Engineer: The target is protein S100-G-like from Acipenseroidei: MSGLQPLEKNLLEIIALFNRYAKKEGHTKTLSKREASELISKELPNFMGKCDPKNVPDLDGDGEMTFEEFTVMILTVANAFNEMINSY

The starting minibinder has 92 residues: NIEDKIFKLLIKVFVQFAKILFRPSEEELEKLIKAAEEYFEENFDKLMKELDELKKKGMDLEEILEVLAQFLPELFEVALDYFNDGLGKKKN

A model of the two together, with the target as the first chain:
């Protein structure tokens, strides 16, 4: 851990974060809806405000989120914010 | 123009988070996007005024992101109201 550069540390944190939540139930390599809701609520509370995962409708979808889908979502959000800052 | 660009980018951010939280069908997502567009149309002047005030003060990146992010919670309340009103109270 000593000697990691900030970008390397950030990448490892994204990986660790996803896997920590994905291991809680069901398939250990993907996020269920409940796991994804919990991750977003606990790790991005300033974006979600008072959105409680327990209040999100329990839609019985089979849509598990892969790590690839998770990274695409995160980077899409980051790119959108970066474009907004550079535009304004 | 800059206002249209910011409007579209805020919708894009909302869409990504809504997909994670609600895992909506394509039809549900279209309705959520329309509701978010209406919310932003009604509140866009307030957002731009806050951004202009921060820009005049020379605020940094984190402050700008905080202003942009404060509107996301309101959008998720709109989304929750949509599901609570349109889908009833609970699944089977």
């Amino acid at each position: 851990m000593s000697g990691l550069q900030p970008l390397e540390k950030n990448l490892l944190e994204i990986i660790a974060l996803f896997n920590r939540y994905a291991k809680k139930e069901g398939h250990t390599k993907t996020l269920s809806k409940r796991e994804a809701s919990e991750l977003i609520s606990k790790e991005l509370p300033n974006f979600m405000g008072k959105c409680d995962p327990k209040n999100v409708p329990d839609l019985d979808g089979d849509g598990e989120m892969t790590f690839e889908e998770f990274t695409v979502m995160i980077l899409t959000v980051a790119n959108a914010f970066n474009e907004m800052i550079n535009s304004y | 123009n800059i206002e249209d660009k910011i409007f579209k980018l805020l919708i894009k951010v909302f869409v990504q988070f809504a997909k994670i939280l609600f895992r909506p069908s394509e039809e549900e997502l279209e309705k959520l996007i329309k509701a978010a567009e209406e919310y932003f149309e009604e509140n866009f002047d307030k957002l731009m005024k806050e951004l202009d005030e921060l820009k005049k003060k020379g605020m940094d990146l984190e402050e700008i992101l905080e202003v942009l992010a404060q509107f996301l919670p309101e959008l998720f309340e709109v989304a929750l109201d949509y599901f609570n009103d349109g889908l009833g109270k609970k699944k089977n």

How does it sit?

Analyst: Binder helices 1 and 3 cover a hydrophobic surface including target Ile40, Phe47, Val77, Phe81 and Met84, while helix 2 meets target Tyr88. These structures and all binding effects are predictions, with no binder made or tested.

Engineer: What about alanine in place of Leu9, tyrosine in place of Arg23, tryptophan in place of Leu65 and valine in place of Leu87?

Analyst: Binder Leu9 touches target Ala80, Glu83 and Met84; Arg23, target Lys33 and Gly63; Leu65, target Phe81 and Ile85. Computed binding holds level, so the parent sequence stays. Tryptophan reaches target Phe47 while tyrosine loses the hydrogen bond to target Gly63, perhaps an even trade.

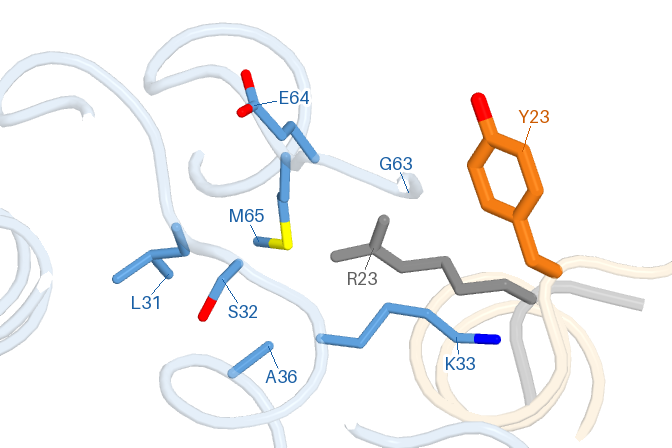
Tyrosine (orange) in place of Arg23 (gray), near target Lys33 and Gly63 (blue). Only one of the repeated predictions is pictured each time, with dashes for its possible hydrogen bonds; only those that persist from model to model count as bonds in the text.

Engineer: Valine in place of Ile6, tyrosine in place of Leu61 and lysine in place of Leu80?

Analyst: The originals meet target Tyr88, Ile85 and, faintly, Val56, respectively. Computed binding goes down. No reliable pose emerges to explain why.

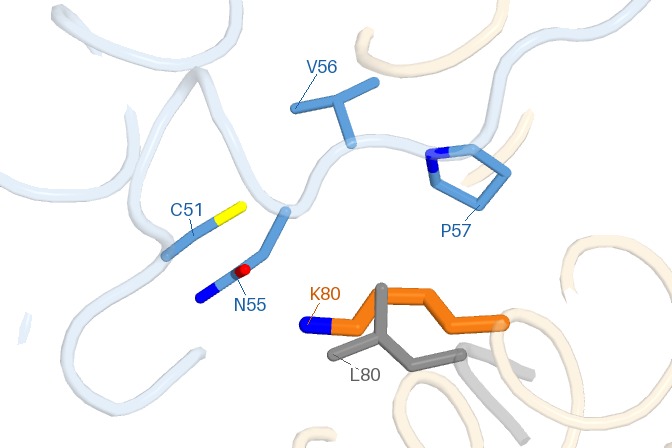
Lysine in place of Leu80, near target Cys51 and Val56.

Engineer: Isoleucine in place of Leu80 and tyrosine in place of Phe83?

Analyst: Binder Leu80 grazes target Cys51 and Val56, and Phe83 rests on target Pro57. Computed binding barely moves, although isoleucine packs more firmly and tyrosine adds target Leu59.

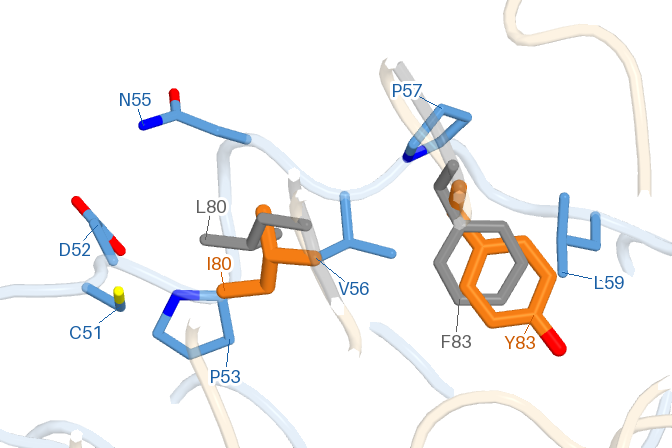
Isoleucine and tyrosine in place of Leu80 and Phe83, near target Val56 and Pro57.

Engineer: Phenylalanine in place of Leu9, leucine in place of Val13, methionine in place of Leu51 and glutamate in place of Leu68?

Analyst: These line the target from Ala80 to Tyr88, with binder Leu68 against target Phe81 and Met84. Computed binding goes down, leaving the pose uncertain. Burying glutamate's charge may contribute.

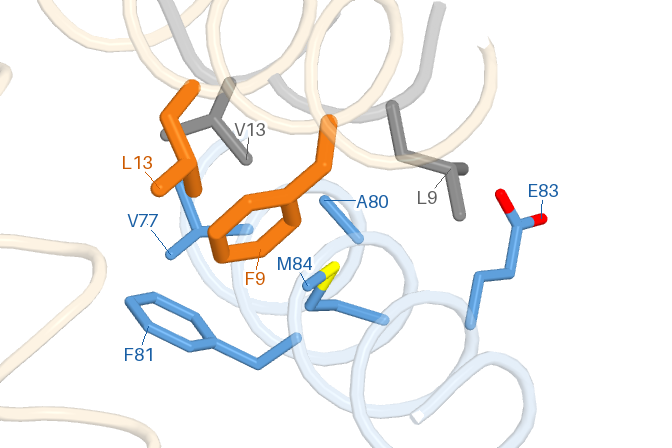
Phenylalanine and leucine in place of Leu9 and Val13, near target Ala80 and Phe81.

Engineer: Lysine in place of Leu9, serines in place of Asp52 and Lys55, and glutamate in place of Lys91?

Analyst: Binder Leu9 covers target Met84, Asp52 and Lys55 hold target Tyr88, and Lys91 has no lasting partner. Computed binding goes down sharply. Without a dependable pose, a loosened hold on that tyrosine is only a guess.

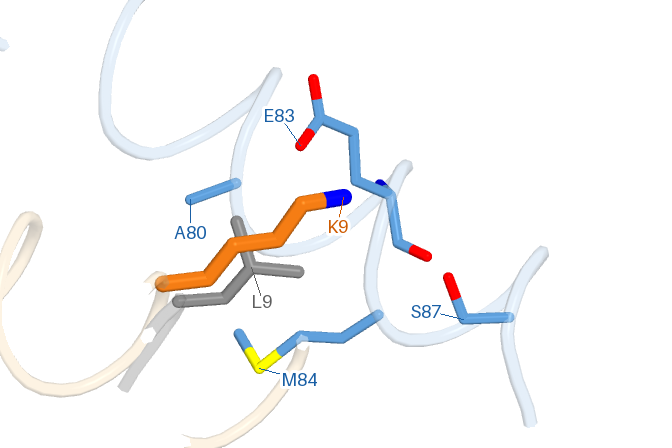
Lysine in place of Leu9, overlaid on the parent's pose near target Glu83 and Met84.

Engineer: Methionine in place of Leu10 and histidine in place of Leu51?

Analyst: They contact target Met84 and Tyr88, respectively. Computed binding goes far down. The placement is unclear, though polar histidine may disturb hydrophobic packing.

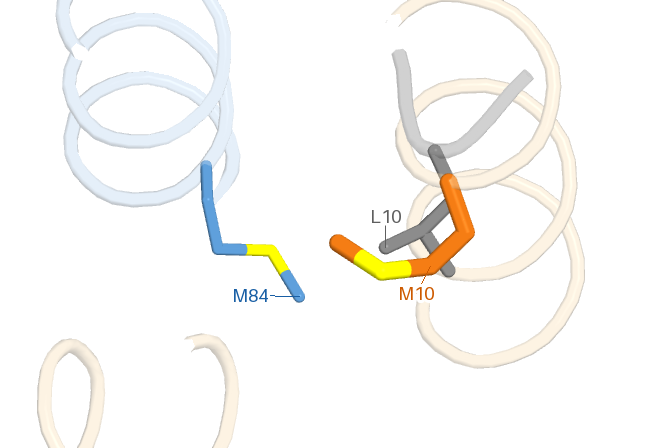
Methionine in place of Leu10, near target Met84.

Engineer: Leucine in place of Phe17 and glycine in place of Arg23?

Analyst: Binder Phe17 nestles among target Ile40, Leu44, Phe47 and Val77, while Arg23 hydrogen-bonds to target Gly63. Computed binding goes down, with no trustworthy pose. Glycine might make the binder's loop too flexible.

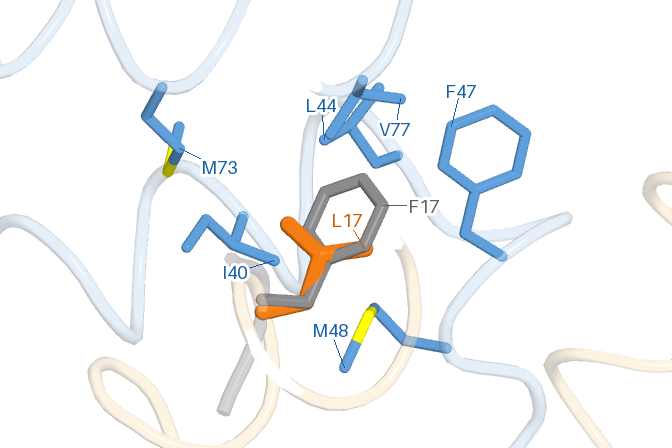
Leucine in place of Phe17, near target Leu44 and Phe47.

Engineer: Isoleucine in place of Lys5, alanine in place of Val13 and isoleucine in place of Leu32?

Analyst: Binder Lys5 hydrogen-bonds to target Ser87, Val13 meets target Phe81, and Leu32 lacks consistent contact. This variant sends computed binding steeply down. Its pose is unresolved, but alanine could leave a cavity.

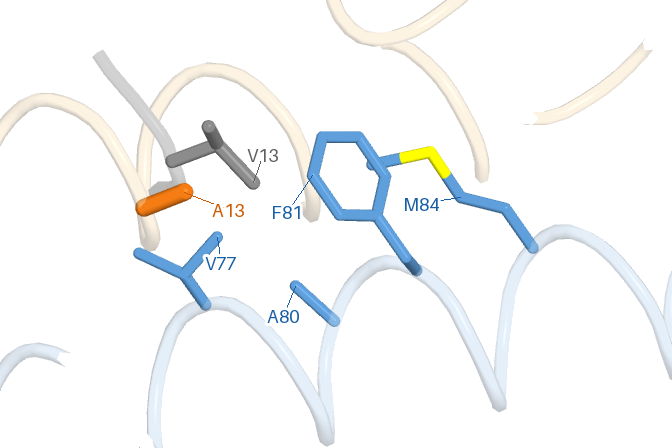
Alanine in place of Val13, near target Val77 and Phe81.

Engineer: Arginine in place of Glu3, glycine in place of Leu9 and leucine in place of Ile64?

Analyst: Binder Glu3 has no regular partner, Leu9 covers target Ala80 and Met84, and Ile64 brushes target Ile85. Computed binding goes up, and this becomes the parent sequence. Glycine makes little contact, but Leu64 settles against target Ile85 and Tyr88, a plausible contributor that no variant isolates.

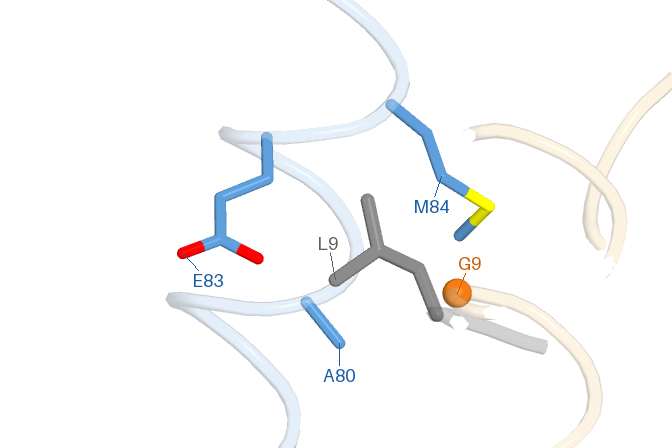
Glycine in place of Leu9, near target Ala80 and Met84.

Engineer: Leucine in place of Phe22, glycine in place of Arg23 and serine in place of Pro73?

Analyst: Binder Phe22 touches target Val56 and Pro57; Arg23, target Lys33; Pro73, target Phe47 and Gly49. Computed binding goes down. Leucine loses target Val56 and the others only skim the surface, so thinner packing may be responsible.

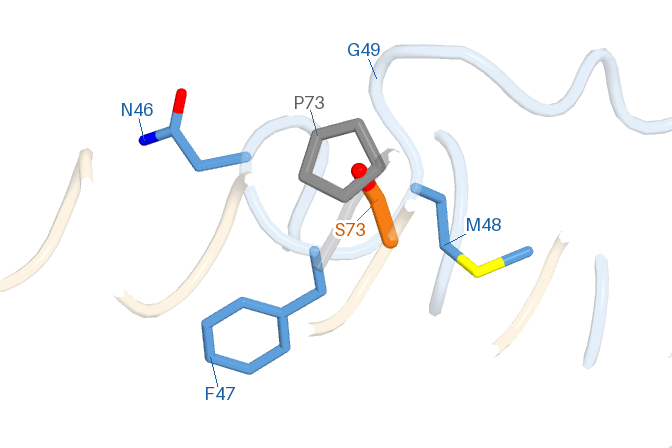
Serine in place of Pro73, near target Phe47 and Gly49.

Engineer: Arginine in place of Ile2 and valine in place of Lys5?

Analyst: Binder Ile2 grazes target Ser87 and Tyr88, and Lys5 leans on that serine. Up goes computed binding, and both edits join the parent sequence. Valine keeps its contact, while arginine packs against both target residues and hydrogen-bonds to the serine's backbone, possibly securing the target's tail. Binder Lys12 also gains a salt bridge with target Glu83.

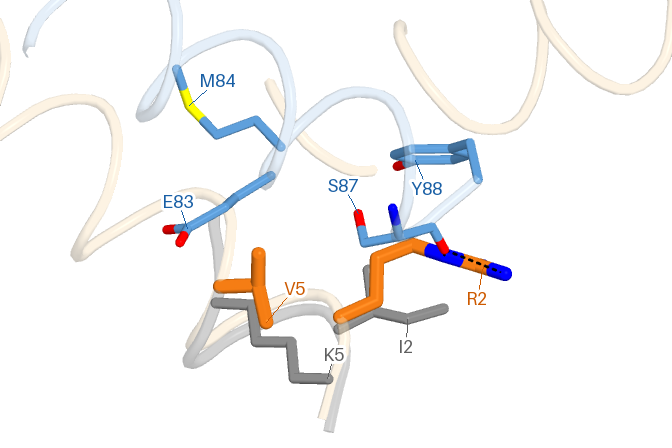
Arginine and valine in place of Ile2 and Lys5, near target Ser87 and Tyr88.

Engineer: Tyrosine in place of Arg2, phenylalanine in place of Val5, valine in place of Leu51 and glutamine in place of Phe83?

Analyst: The first three hold that tail, and binder Phe83 meets target Pro57. Computed binding goes down. The replacements keep those neighbours, but arginine's hydrogen bond and another from binder Asp52 to target Tyr88 vanish. Others form, so the contacts leave the cause unclear.

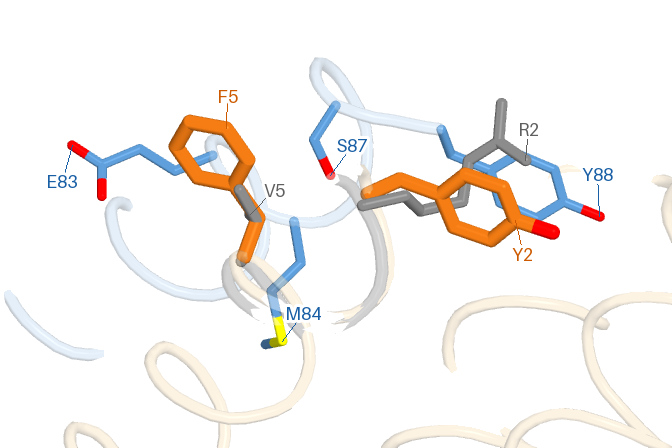
Tyrosine and phenylalanine in place of Arg2 and Val5, near target Ser87 and Tyr88.

Engineer: Tryptophan in place of Ile6, methionine in place of Leu51 and leucine in place of Pro73?

Analyst: Binder Ile6 and Leu51 share target Tyr88, and Pro73 spans target Phe47 to Gly49. Computed binding goes down heavily. Leucine retains only target Met48. Tryptophan hydrogen-bonds to target Met84 and Ser87, but its bulk may displace neighbours, since binder Arg2's hydrogen bond and Lys12's salt bridge disappear.

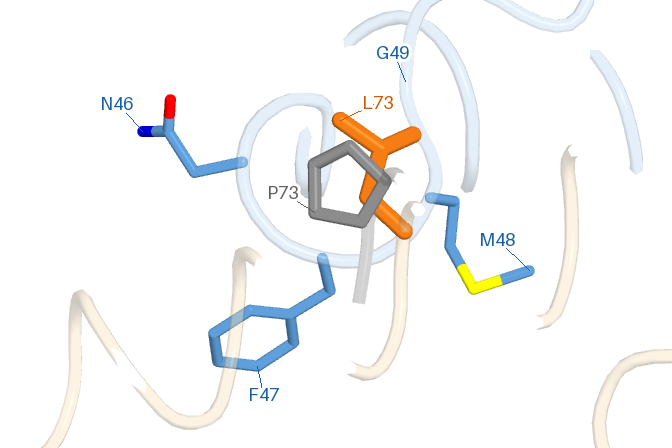
Leucine in place of Pro73, near target Phe47 and Met48.

Engineer: Leucine in place of Phe17, valine in place of Ile20, histidine in place of Lys55 and phenylalanine in place of Leu65?

Analyst: Binder Phe17 and Ile20 share target Ile40 and Met73; Lys55 holds target Tyr88; Leu65 meets target Phe81 and Ile85. Computed binding goes up, making this the parent sequence. Histidine stays on target Tyr88, Leu17 and Val20 touch less, and Phe65 bridges target Phe47 and Phe81. Redistributed bulk may fit better, and the earlier loss with Leu17 may reflect its companion edit.

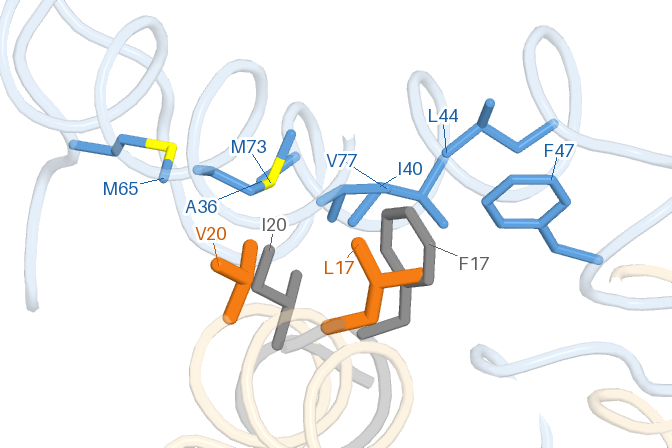
Leucine and valine in place of Phe17 and Ile20, near target Ile40 and Met73.

Engineer: Lysine in place of Arg2, alanine in place of Gln16 and isoleucine in place of Leu68?

Analyst: Binder Arg2 bonds to target Ser87; Gln16 touches target Met73, Thr76 and Val77; Leu68, target Phe81 and Met84. Computed binding is essentially unchanged, so the parent sequence stands. Isoleucine keeps its partners, lysine drops the hydrogen bond, and alanine retains only target Thr76. Packing gained elsewhere may compensate.

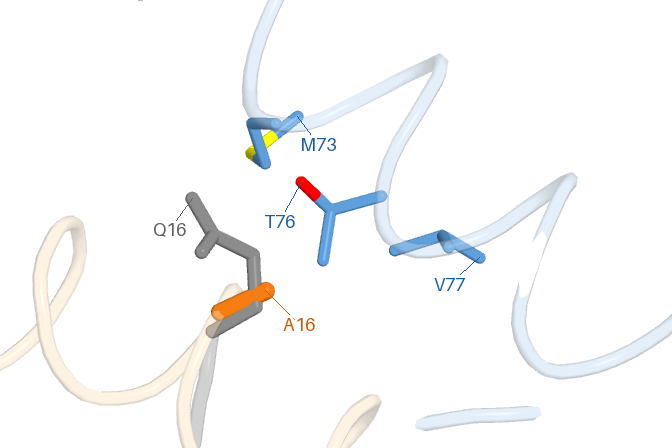
Alanine in place of Gln16, near target Met73, Thr76 and Val77.

Engineer: Serine in place of Pro73 and isoleucine in place of Phe76?

Analyst: Binder Pro73 covers target Phe47 to Gly49, and Phe76 meets target Met48 and Cys51. Computed binding stays about level. Both replacements keep only target Met48, suggesting this edge tolerates some trimming.

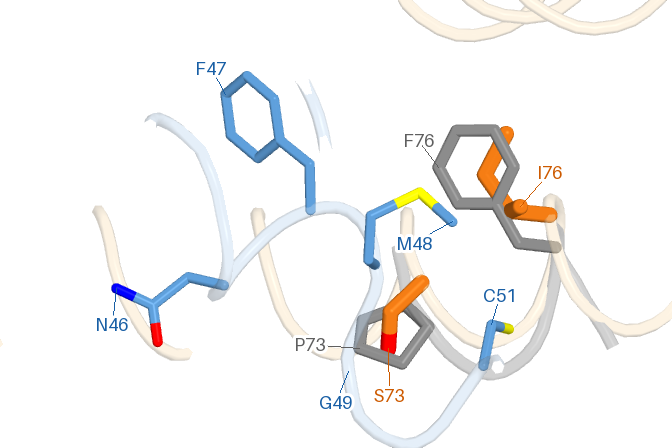
Serine and isoleucine in place of Pro73 and Phe76, near target Met48.

Engineer: Asparagines in place of Leu10 and Leu72, and histidine in place of Gln16?

Analyst: The leucines cover target Met84 and Phe47, and glutamine lies along target Thr76 and Val77. Computed binding goes a long way down, without a credible pose. Burying polar amides against hydrophobic residues is probably costly.

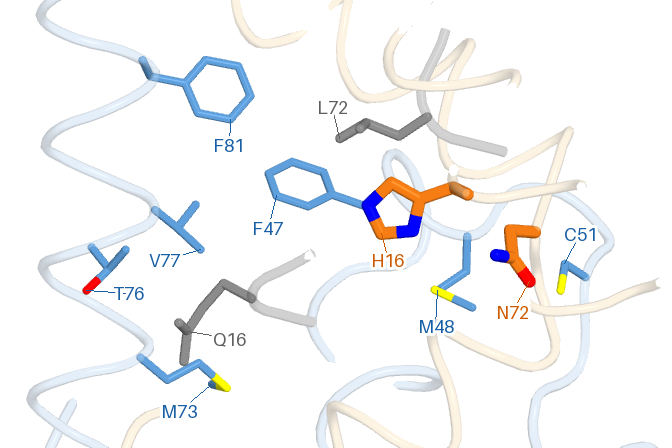
Histidine and asparagine in place of Gln16 and Leu72, overlaid on the parent's pose near target Phe47 and Val77.

Engineer: Which design is best overall?

Analyst: The variant that introduces Phe65, with computed binding far above the start. It also carries Arg2, Arg3, Val5, Gly9, Leu17, Val20, His55 and Leu64: NRRDVIFKGLIKVFVQLAKVLFRPSEEELEKLIKAAEEYFEENFDKLMKELDELHKKGMDLEELFEVLAQFLPELFEVALDYFNDGLGKKKN

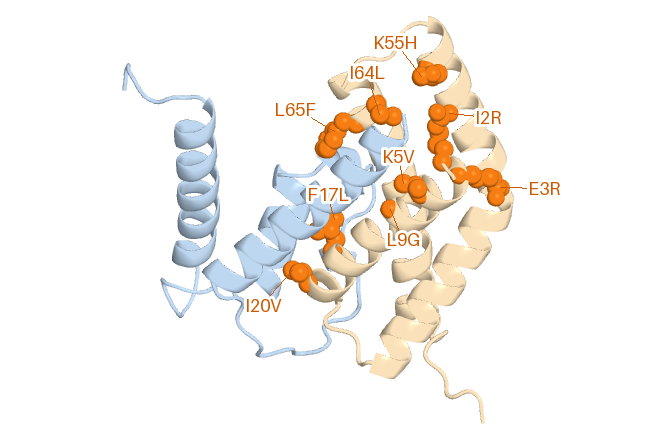
The final complex, with the target pale blue, the binder pale orange and changed side chains as orange spheres.

Engineer: What does this target want?

Analyst: The predictions favor hydrophobic side chains at binder positions 10, 13, 65, 68 and 72, around target Phe47, Phe81 and Met84, with an aromatic at 65 alongside modest aliphatics at 17 and 20. Near the target's tail they favor arginine or lysine at 2, leucine at 64, and Lys12 facing target Glu83. Position 9 can be small.

They disfavor variants with polar residues in the hydrophobic centre, tryptophan at 6, glycine at 23 or a replacement for binder Leu51. Because the edits come in groups, each preference remains an inference.